Biochemist: How does a binder cover greasy side chains on a set of strands while also satisfying the charges and backbone groups around them? That is the problem at this site on a DUF1064 domain-containing protein from Planctomycetia.

The target sequence is: MNATEKRFEQNVLWTLKAAGEVKSWRYEAVKFRLANNTFYTPDFMVNRADGLVEFVDVKGSGGWEQHTRIKIKVCAEQYPEFVFAGYTEARGSRNRGEFNREEF

The starting nanobody is: QVQLVESGGGLVQAGDSLRLSCAASGRTLSSYNIAWFRQAPGKEREFVAAISWSIDIEYYADSVRGRFTISKDNAKNTVNLRMNSLKSEDTAIYYCAAGSSSPLPGLDSPSEYDYWGQGTQVTVSS

Structural biologist: All structures and binding effects here are computed from modelled interfaces, not measured. Numbering runs sequentially along each chain. Initially, the binder's Asp56 and Glu58 in CDR2, with framework Tyr60, pair backbone to backbone with target Arg33, Lys31 and Ala29, respectively.

Biochemist: What do the binder mutations Ile57Met, Tyr59Phe and Leu104Gln do?

Structural biologist: They bring a large predicted loss. Originally Ile57 rests on target Val30 and Phe32, Tyr59 hydrogen-bonds to target Arg26, and Leu104 in CDR3 touches target Phe82. The candidate has no reliable pose to show which change matters.

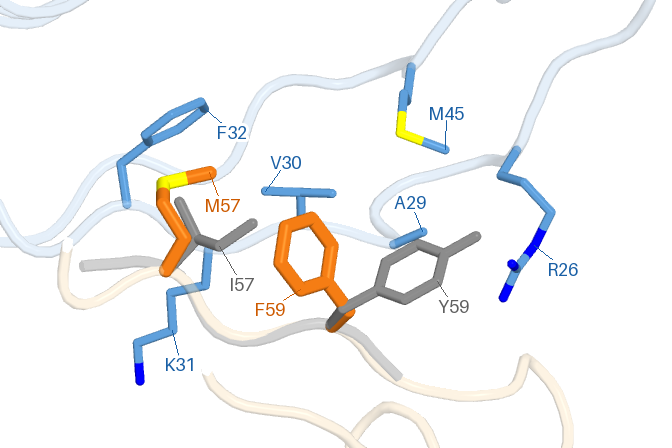
Ile57Met and Tyr59Phe overlaid on the earlier pose, with old side chains gray, new ones orange, and target residues including Arg26, Val30 and Phe32 blue. Each close-up shows one of several predicted models, with close polar atoms joined by dashes; a bond that most other predictions lack is treated as absent in the text.

Biochemist: And Pro105Phe with Ser109Asp, in CDR3?

Structural biologist: The modelled interaction gets weaker than the start's. Pro105 only grazes target Asn47, and Ser109 has no steady partner. With the new placement uncertain, the contacts offer little explanation.

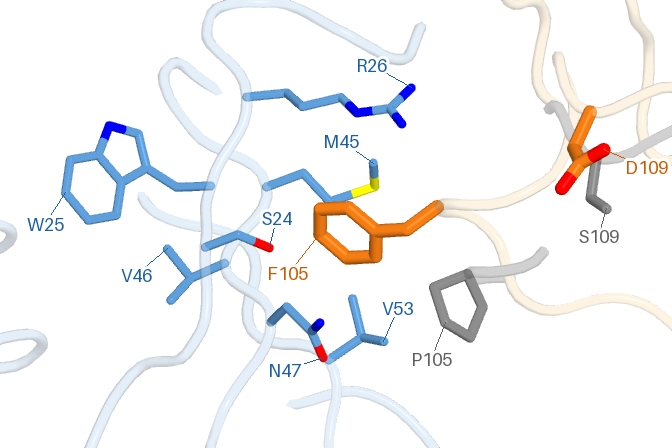
Pro105Phe and Ser109Asp with target Arg26, Met45 and Asn47.

Biochemist: What about Ile57Glu and Tyr59Gly?

Structural biologist: That candidate greatly underperforms the start in silico. No dependable pose emerges, but a charge probably suits target Val30 and Phe32 poorly, and glycine removes the ring that covered target Ala29, Val30 and Met45.

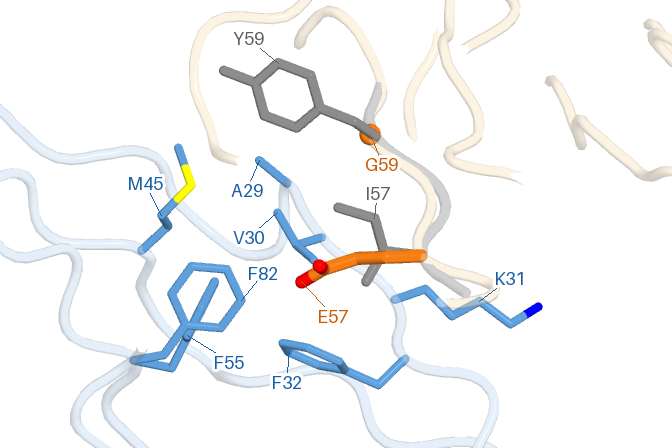
Ile57Glu and Tyr59Gly on the earlier pose, beside target Val30, Phe32 and Met45.

Biochemist: How do Asp56Asn and Glu58Tyr fare?

Structural biologist: They give a predicted gain and become the running best. Both keep their backbone pairing but give up salt bridges. Asn56 hydrogen-bonds to target Arg33, and Tyr58 lies against target Lys31. Binder Ile57 picks up target Tyr79, while Ile55 loses it and target Phe82. These exchanges do not clearly explain the gain.

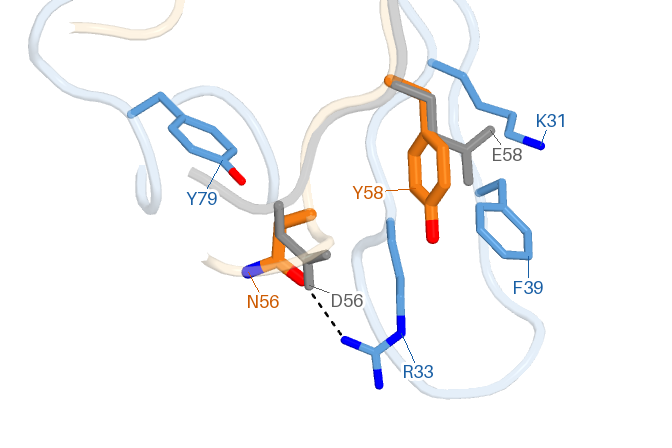
Glu58Tyr and Asp56Asn with target Lys31, Arg33 and Phe39.

Biochemist: Suppose we add Tyr58Glu, Gly106Asn and Ser109Leu?

Structural biologist: The result is a predicted loss. Glu58 recovers its salt bridge to target Lys31, but Asn56 loses its extra hydrogen bond to target Arg33, and neither CDR3 mutation makes a lasting contact. Restoring an ion pair evidently guarantees nothing.

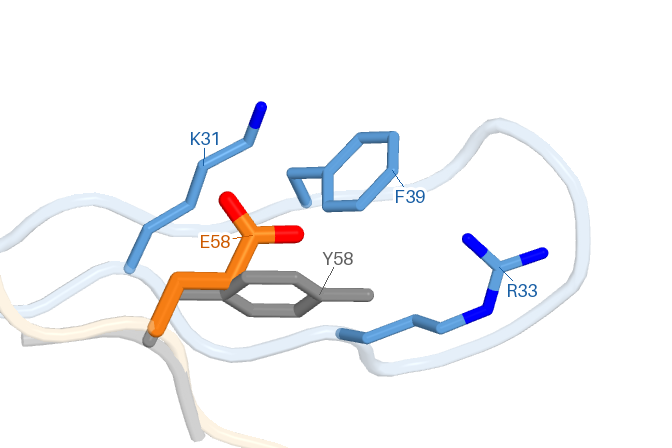
Tyr58Glu beside target Lys31, Arg33 and Phe39.

Biochemist: And Ser52Ile, Ile55Lys and Tyr58Glu, all in CDR2?

Structural biologist: The modelled interaction gets much stronger, making this the running best. Where Ile55 leaned on target Arg33, Lys55 forms a salt bridge with target Glu81 and a backbone hydrogen bond to target Tyr79. Glu58 keeps the contacts with target Lys31, and Ile52 has no steady partner. The new charge pair is a plausible cause, though no candidate isolates it.

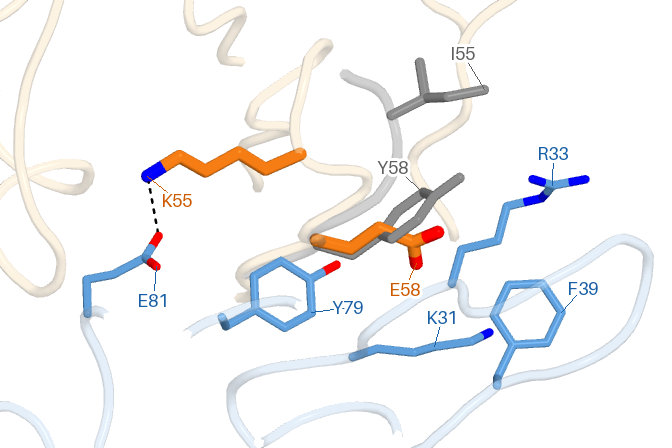
Tyr58Glu and Ile55Lys with target Lys31, Tyr79 and Glu81.

Biochemist: From there, what do Lys55Leu and Glu58Trp do?

Structural biologist: They cause a large predicted loss. The pose is unresolved, but leucine cannot form the salt bridge to target Glu81, and tryptophan may fit awkwardly beside target Lys31.

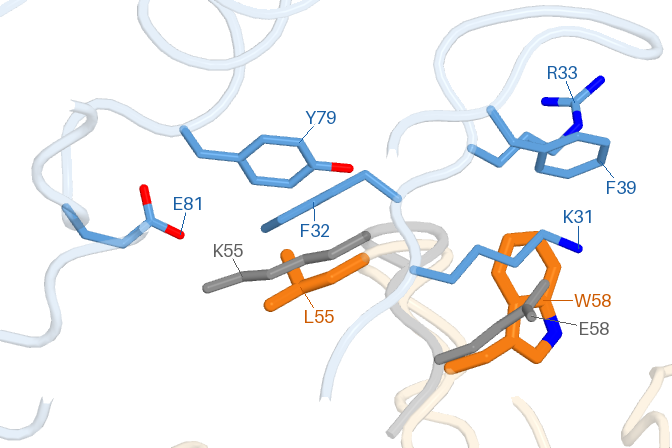
Glu58Trp and Lys55Leu with target Lys31, Phe39 and Glu81.

Biochemist: How about Asn56Arg, Glu58Lys and Pro105Thr?

Structural biologist: This candidate underperforms heavily in silico. The nanobody shifts, with Arg56 meeting target Asn11, Lys58 pairing with target Glu98, and Thr105 leaving target Asn47. Positive side chains facing target Arg33 and Lys31 probably disfavor the original arrangement.

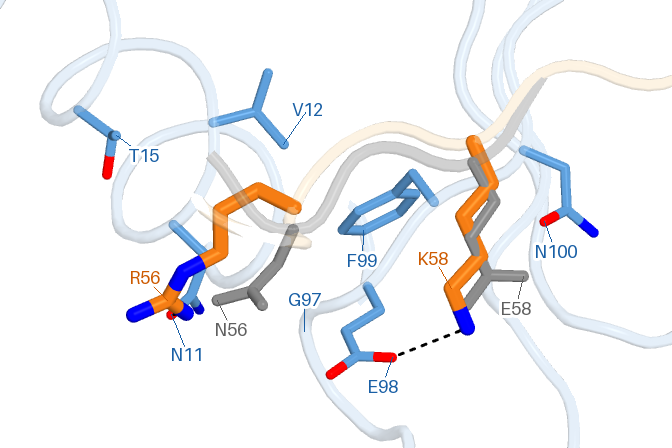
Asn56Arg and Glu58Lys near target Asn11, Glu98 and Phe99, with the old binder laid onto the new pose.

Biochemist: What happens with Asn56Asp, Tyr59Leu and Gly106Asn?

Structural biologist: It outperforms the running best in silico and replaces it. Asp56 regains the salt bridge to target Arg33. The smaller Leu59 keeps only target Ala29, releasing Arg26, Val30 and Met45, while binder Asp108 now pairs with that arginine. Asn106 makes no steady contact. Leucine may make room for CDR3, but the mutations' shares cannot be separated.

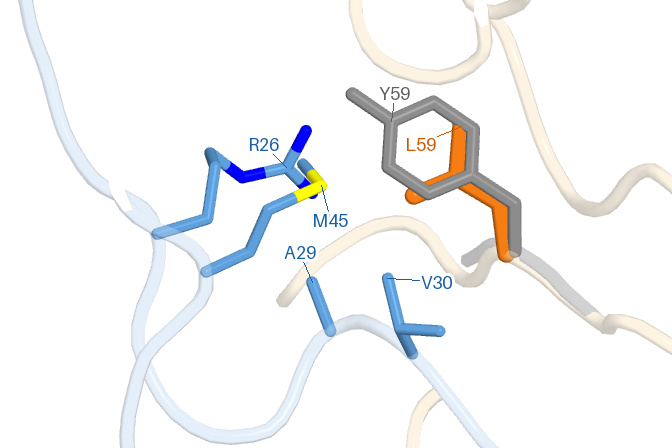
Tyr59Leu with target Arg26, Ala29, Val30 and Met45.

Biochemist: And Glu58Arg with Pro105Leu on that background?

Structural biologist: The modelled interaction gets much weaker. Arg58 keeps its backbone pairing but turns from target Lys31 to target Phe39, and binder Asp56 loses its salt bridge. Leu105 adds contact with target Met45, yet charge repulsion at binder position 58 may outweigh that.

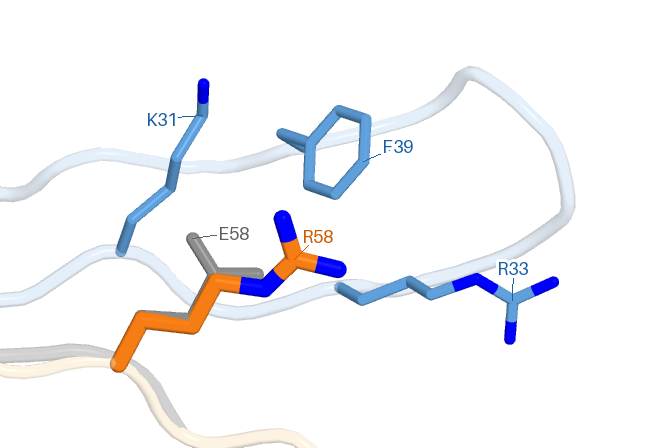
Glu58Arg among target Lys31, Arg33 and Phe39.

Biochemist: What of Leu104Tyr and Pro105Lys?

Structural biologist: A large predicted loss follows. In the running best, Leu104 nestles against target Val30, Met45 and Phe55, and Pro105 against target Asn47 and Val53. A larger ring and a charge may suit this mostly nonpolar patch poorly, though the candidate cannot be placed reliably.

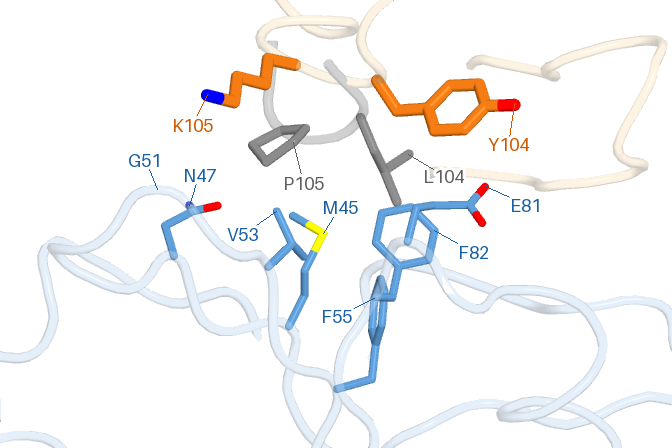
Leu104Tyr and Pro105Lys with target Met45, Asn47, Val53 and Phe55.

Biochemist: How do Glu58Asn and Leu104Ser compare?

Structural biologist: They greatly underperform in silico. Serine is probably too small and polar to replace leucine on that patch, and asparagine removes the negative charge beside target Lys31. There is no trustworthy pose to confirm either idea.

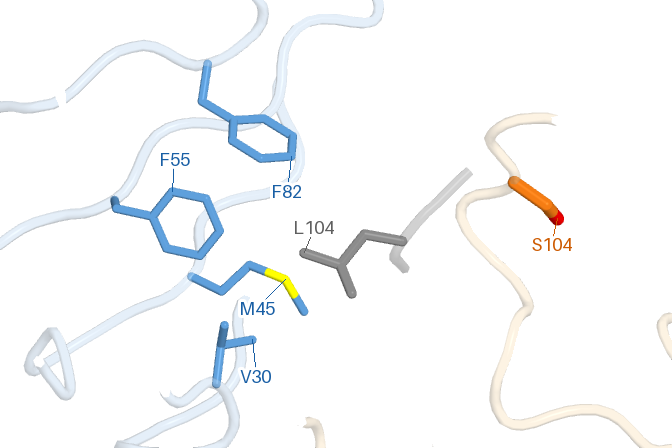
Leu104Ser on the earlier pose, facing target Val30, Met45 and Phe55.

Biochemist: And Asp56Val with Ile57Trp?

Structural biologist: The predicted loss is large. Valine forfeits the salt bridge to target Arg33, and tryptophan may crowd the space Ile57 fills among target Phe32, Tyr79 and Phe82. The new geometry is uncertain.

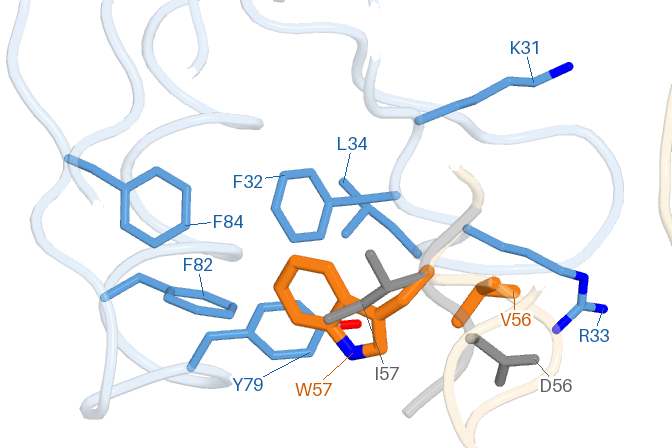
Ile57Trp and Asp56Val on the earlier pose, near target Phe32, Arg33 and Tyr79.

Biochemist: What do Asp56Ile, Ile57Leu and Leu104Phe give?

Structural biologist: A much weaker modelled interaction, without a settled pose. The acid facing target Arg33 disappears again, and both hydrophobic contacts change shape. Greasiness alone seems insufficient.

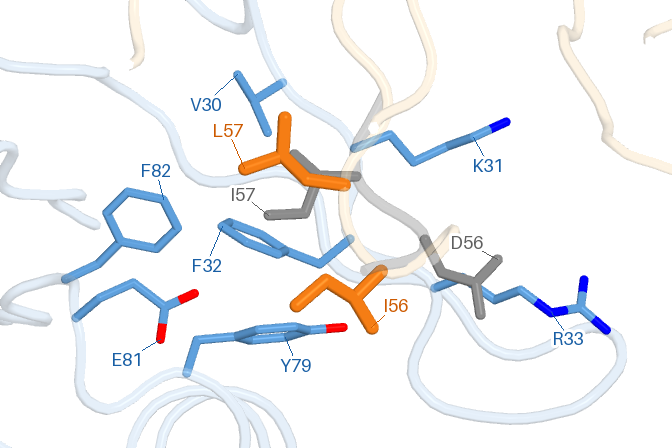
Ile57Leu and Asp56Ile with target Phe32, Arg33 and Phe82.

Biochemist: What about Ile57Leu, Leu104Ile and Asp108Asn?

Structural biologist: These conservative mutations still bring a large predicted loss. Asparagine cannot keep the salt bridge to target Arg26, and altered branching may spoil the fit against target Phe32 or Met45. With no convincing pose, the blame remains open.

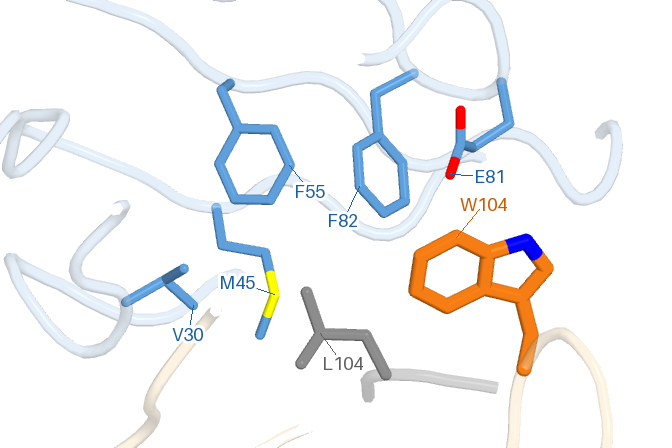
Leu104Trp on the earlier pose.

Biochemist: Before going on, the order needs care: how do Glu58Asp and Leu104Trp, which precede that candidate, fare against the same running best?

Structural biologist: They underperform heavily in silico. Aspartate has less reach along target Lys31, and tryptophan may be too bulky for target Val30, Met45 and Phe55, though the placement is unreliable.

Biochemist: And Lys55His, Asp56Tyr and Pro105Leu?

Structural biologist: The modelled interaction weakens sharply. His55 and Tyr56 both lean on target Arg33, but the salt bridges to target Glu81 and Arg33 are gone. Leu105 reaches target Met45 and Glu58 gains a salt bridge to target Lys31, apparently without compensating.

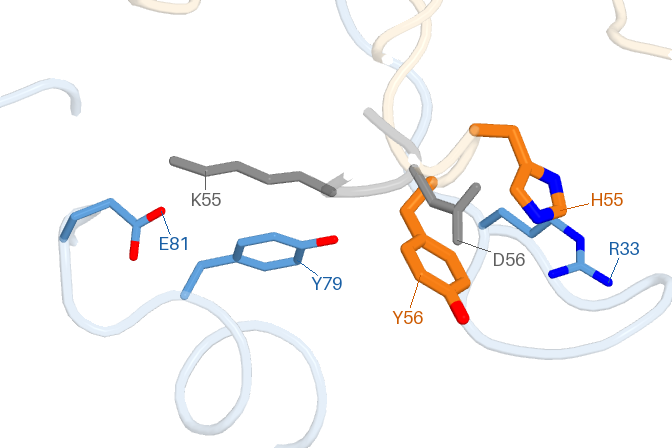
Asp56Tyr and Lys55His with target Arg33, Tyr79 and Glu81.

Biochemist: Returning to Ile57Leu, Leu104Ile and Asp108Asn, is any of them carried forward?

Structural biologist: None is, given the large predicted loss. Isoleucine branches closer to the backbone than leucine, so equal size need not mean equal fit.

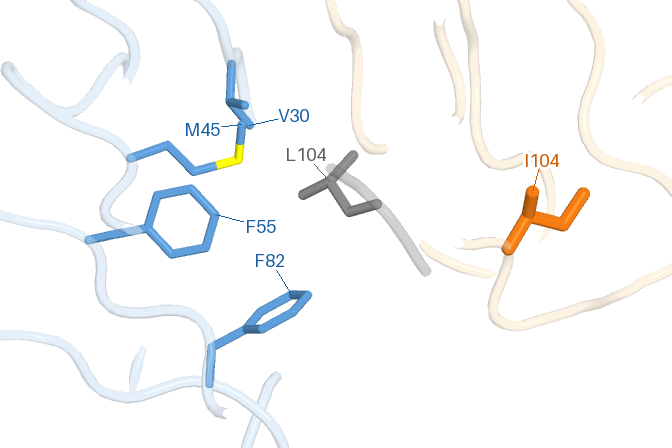
Leu104Ile on the earlier pose, beside target Val30, Met45 and Phe55.

Biochemist: How do Glu58Asp, Leu59Glu and Leu104Glu fare?

Structural biologist: They fall far below the running best in silico. No clear pose emerges, but acids replace the leucines covering target Ala29, Val30, Met45 and Phe55, where burying charge is probably costly.

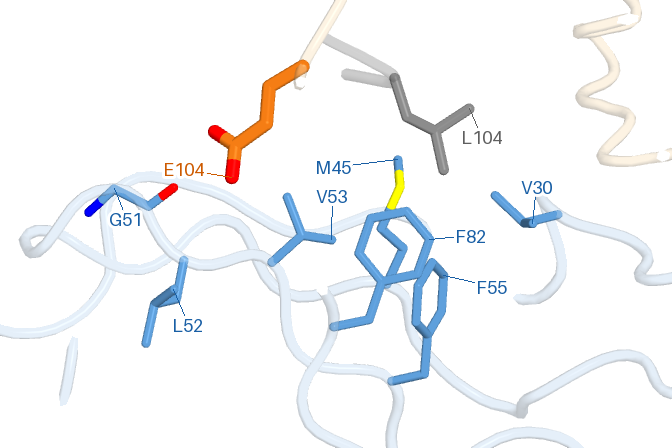
Leu104Glu on the earlier pose, near target Val30, Met45 and Phe55.

Biochemist: Which design comes out best overall?

Structural biologist: The one carrying Ser52Ile, Ile55Lys, Tyr59Leu and Gly106Asn, with a confidently modelled interface and a large predicted gain over the start.

Its sequence is: QVQLVESGGGLVQAGDSLRLSCAASGRTLSSYNIAWFRQAPGKEREFVAAIIWSKDIELYADSVRGRFTISKDNAKNTVNLRMNSLKSEDTAIYYCAAGSSSPLPNLDSPSEYDYWGQGTQVTVSS

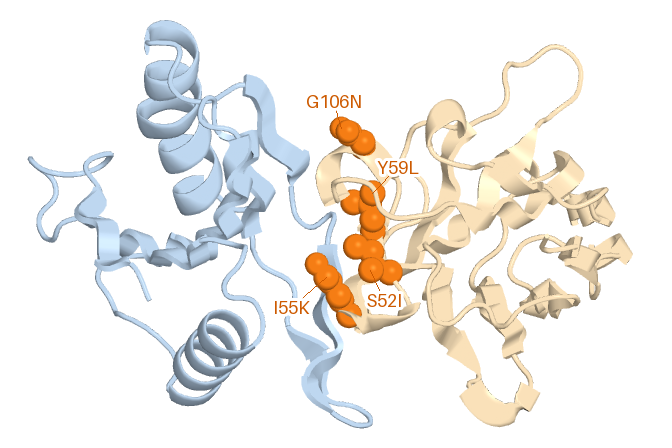
The whole complex, with the target pale blue, the binder pale orange and side chains that differ from the start as orange spheres.

Biochemist: So what does this target want from a binder?

Structural biologist: The predictions favor backbone pairing through binder positions 56, 58 and 60, surrounded by complementary charges: Lys55 for target Glu81, Asp56 for target Arg33, Asp62 and Asp108 for target Arg26, and Arg65 for target Glu28. Glu58 suits target Lys31, although Asn56 with Tyr58 is also tolerated. They favor compact nonpolar side chains too, with Ile57 among the target's aromatics, Leu59 on target Ala29, and Leu104 and Pro105 on the adjoining patch. They disfavor positive charge at binder position 58, hydrophobic replacements at 56, and changes at 57, 104 or 105, though all of that evidence comes from combined mutations.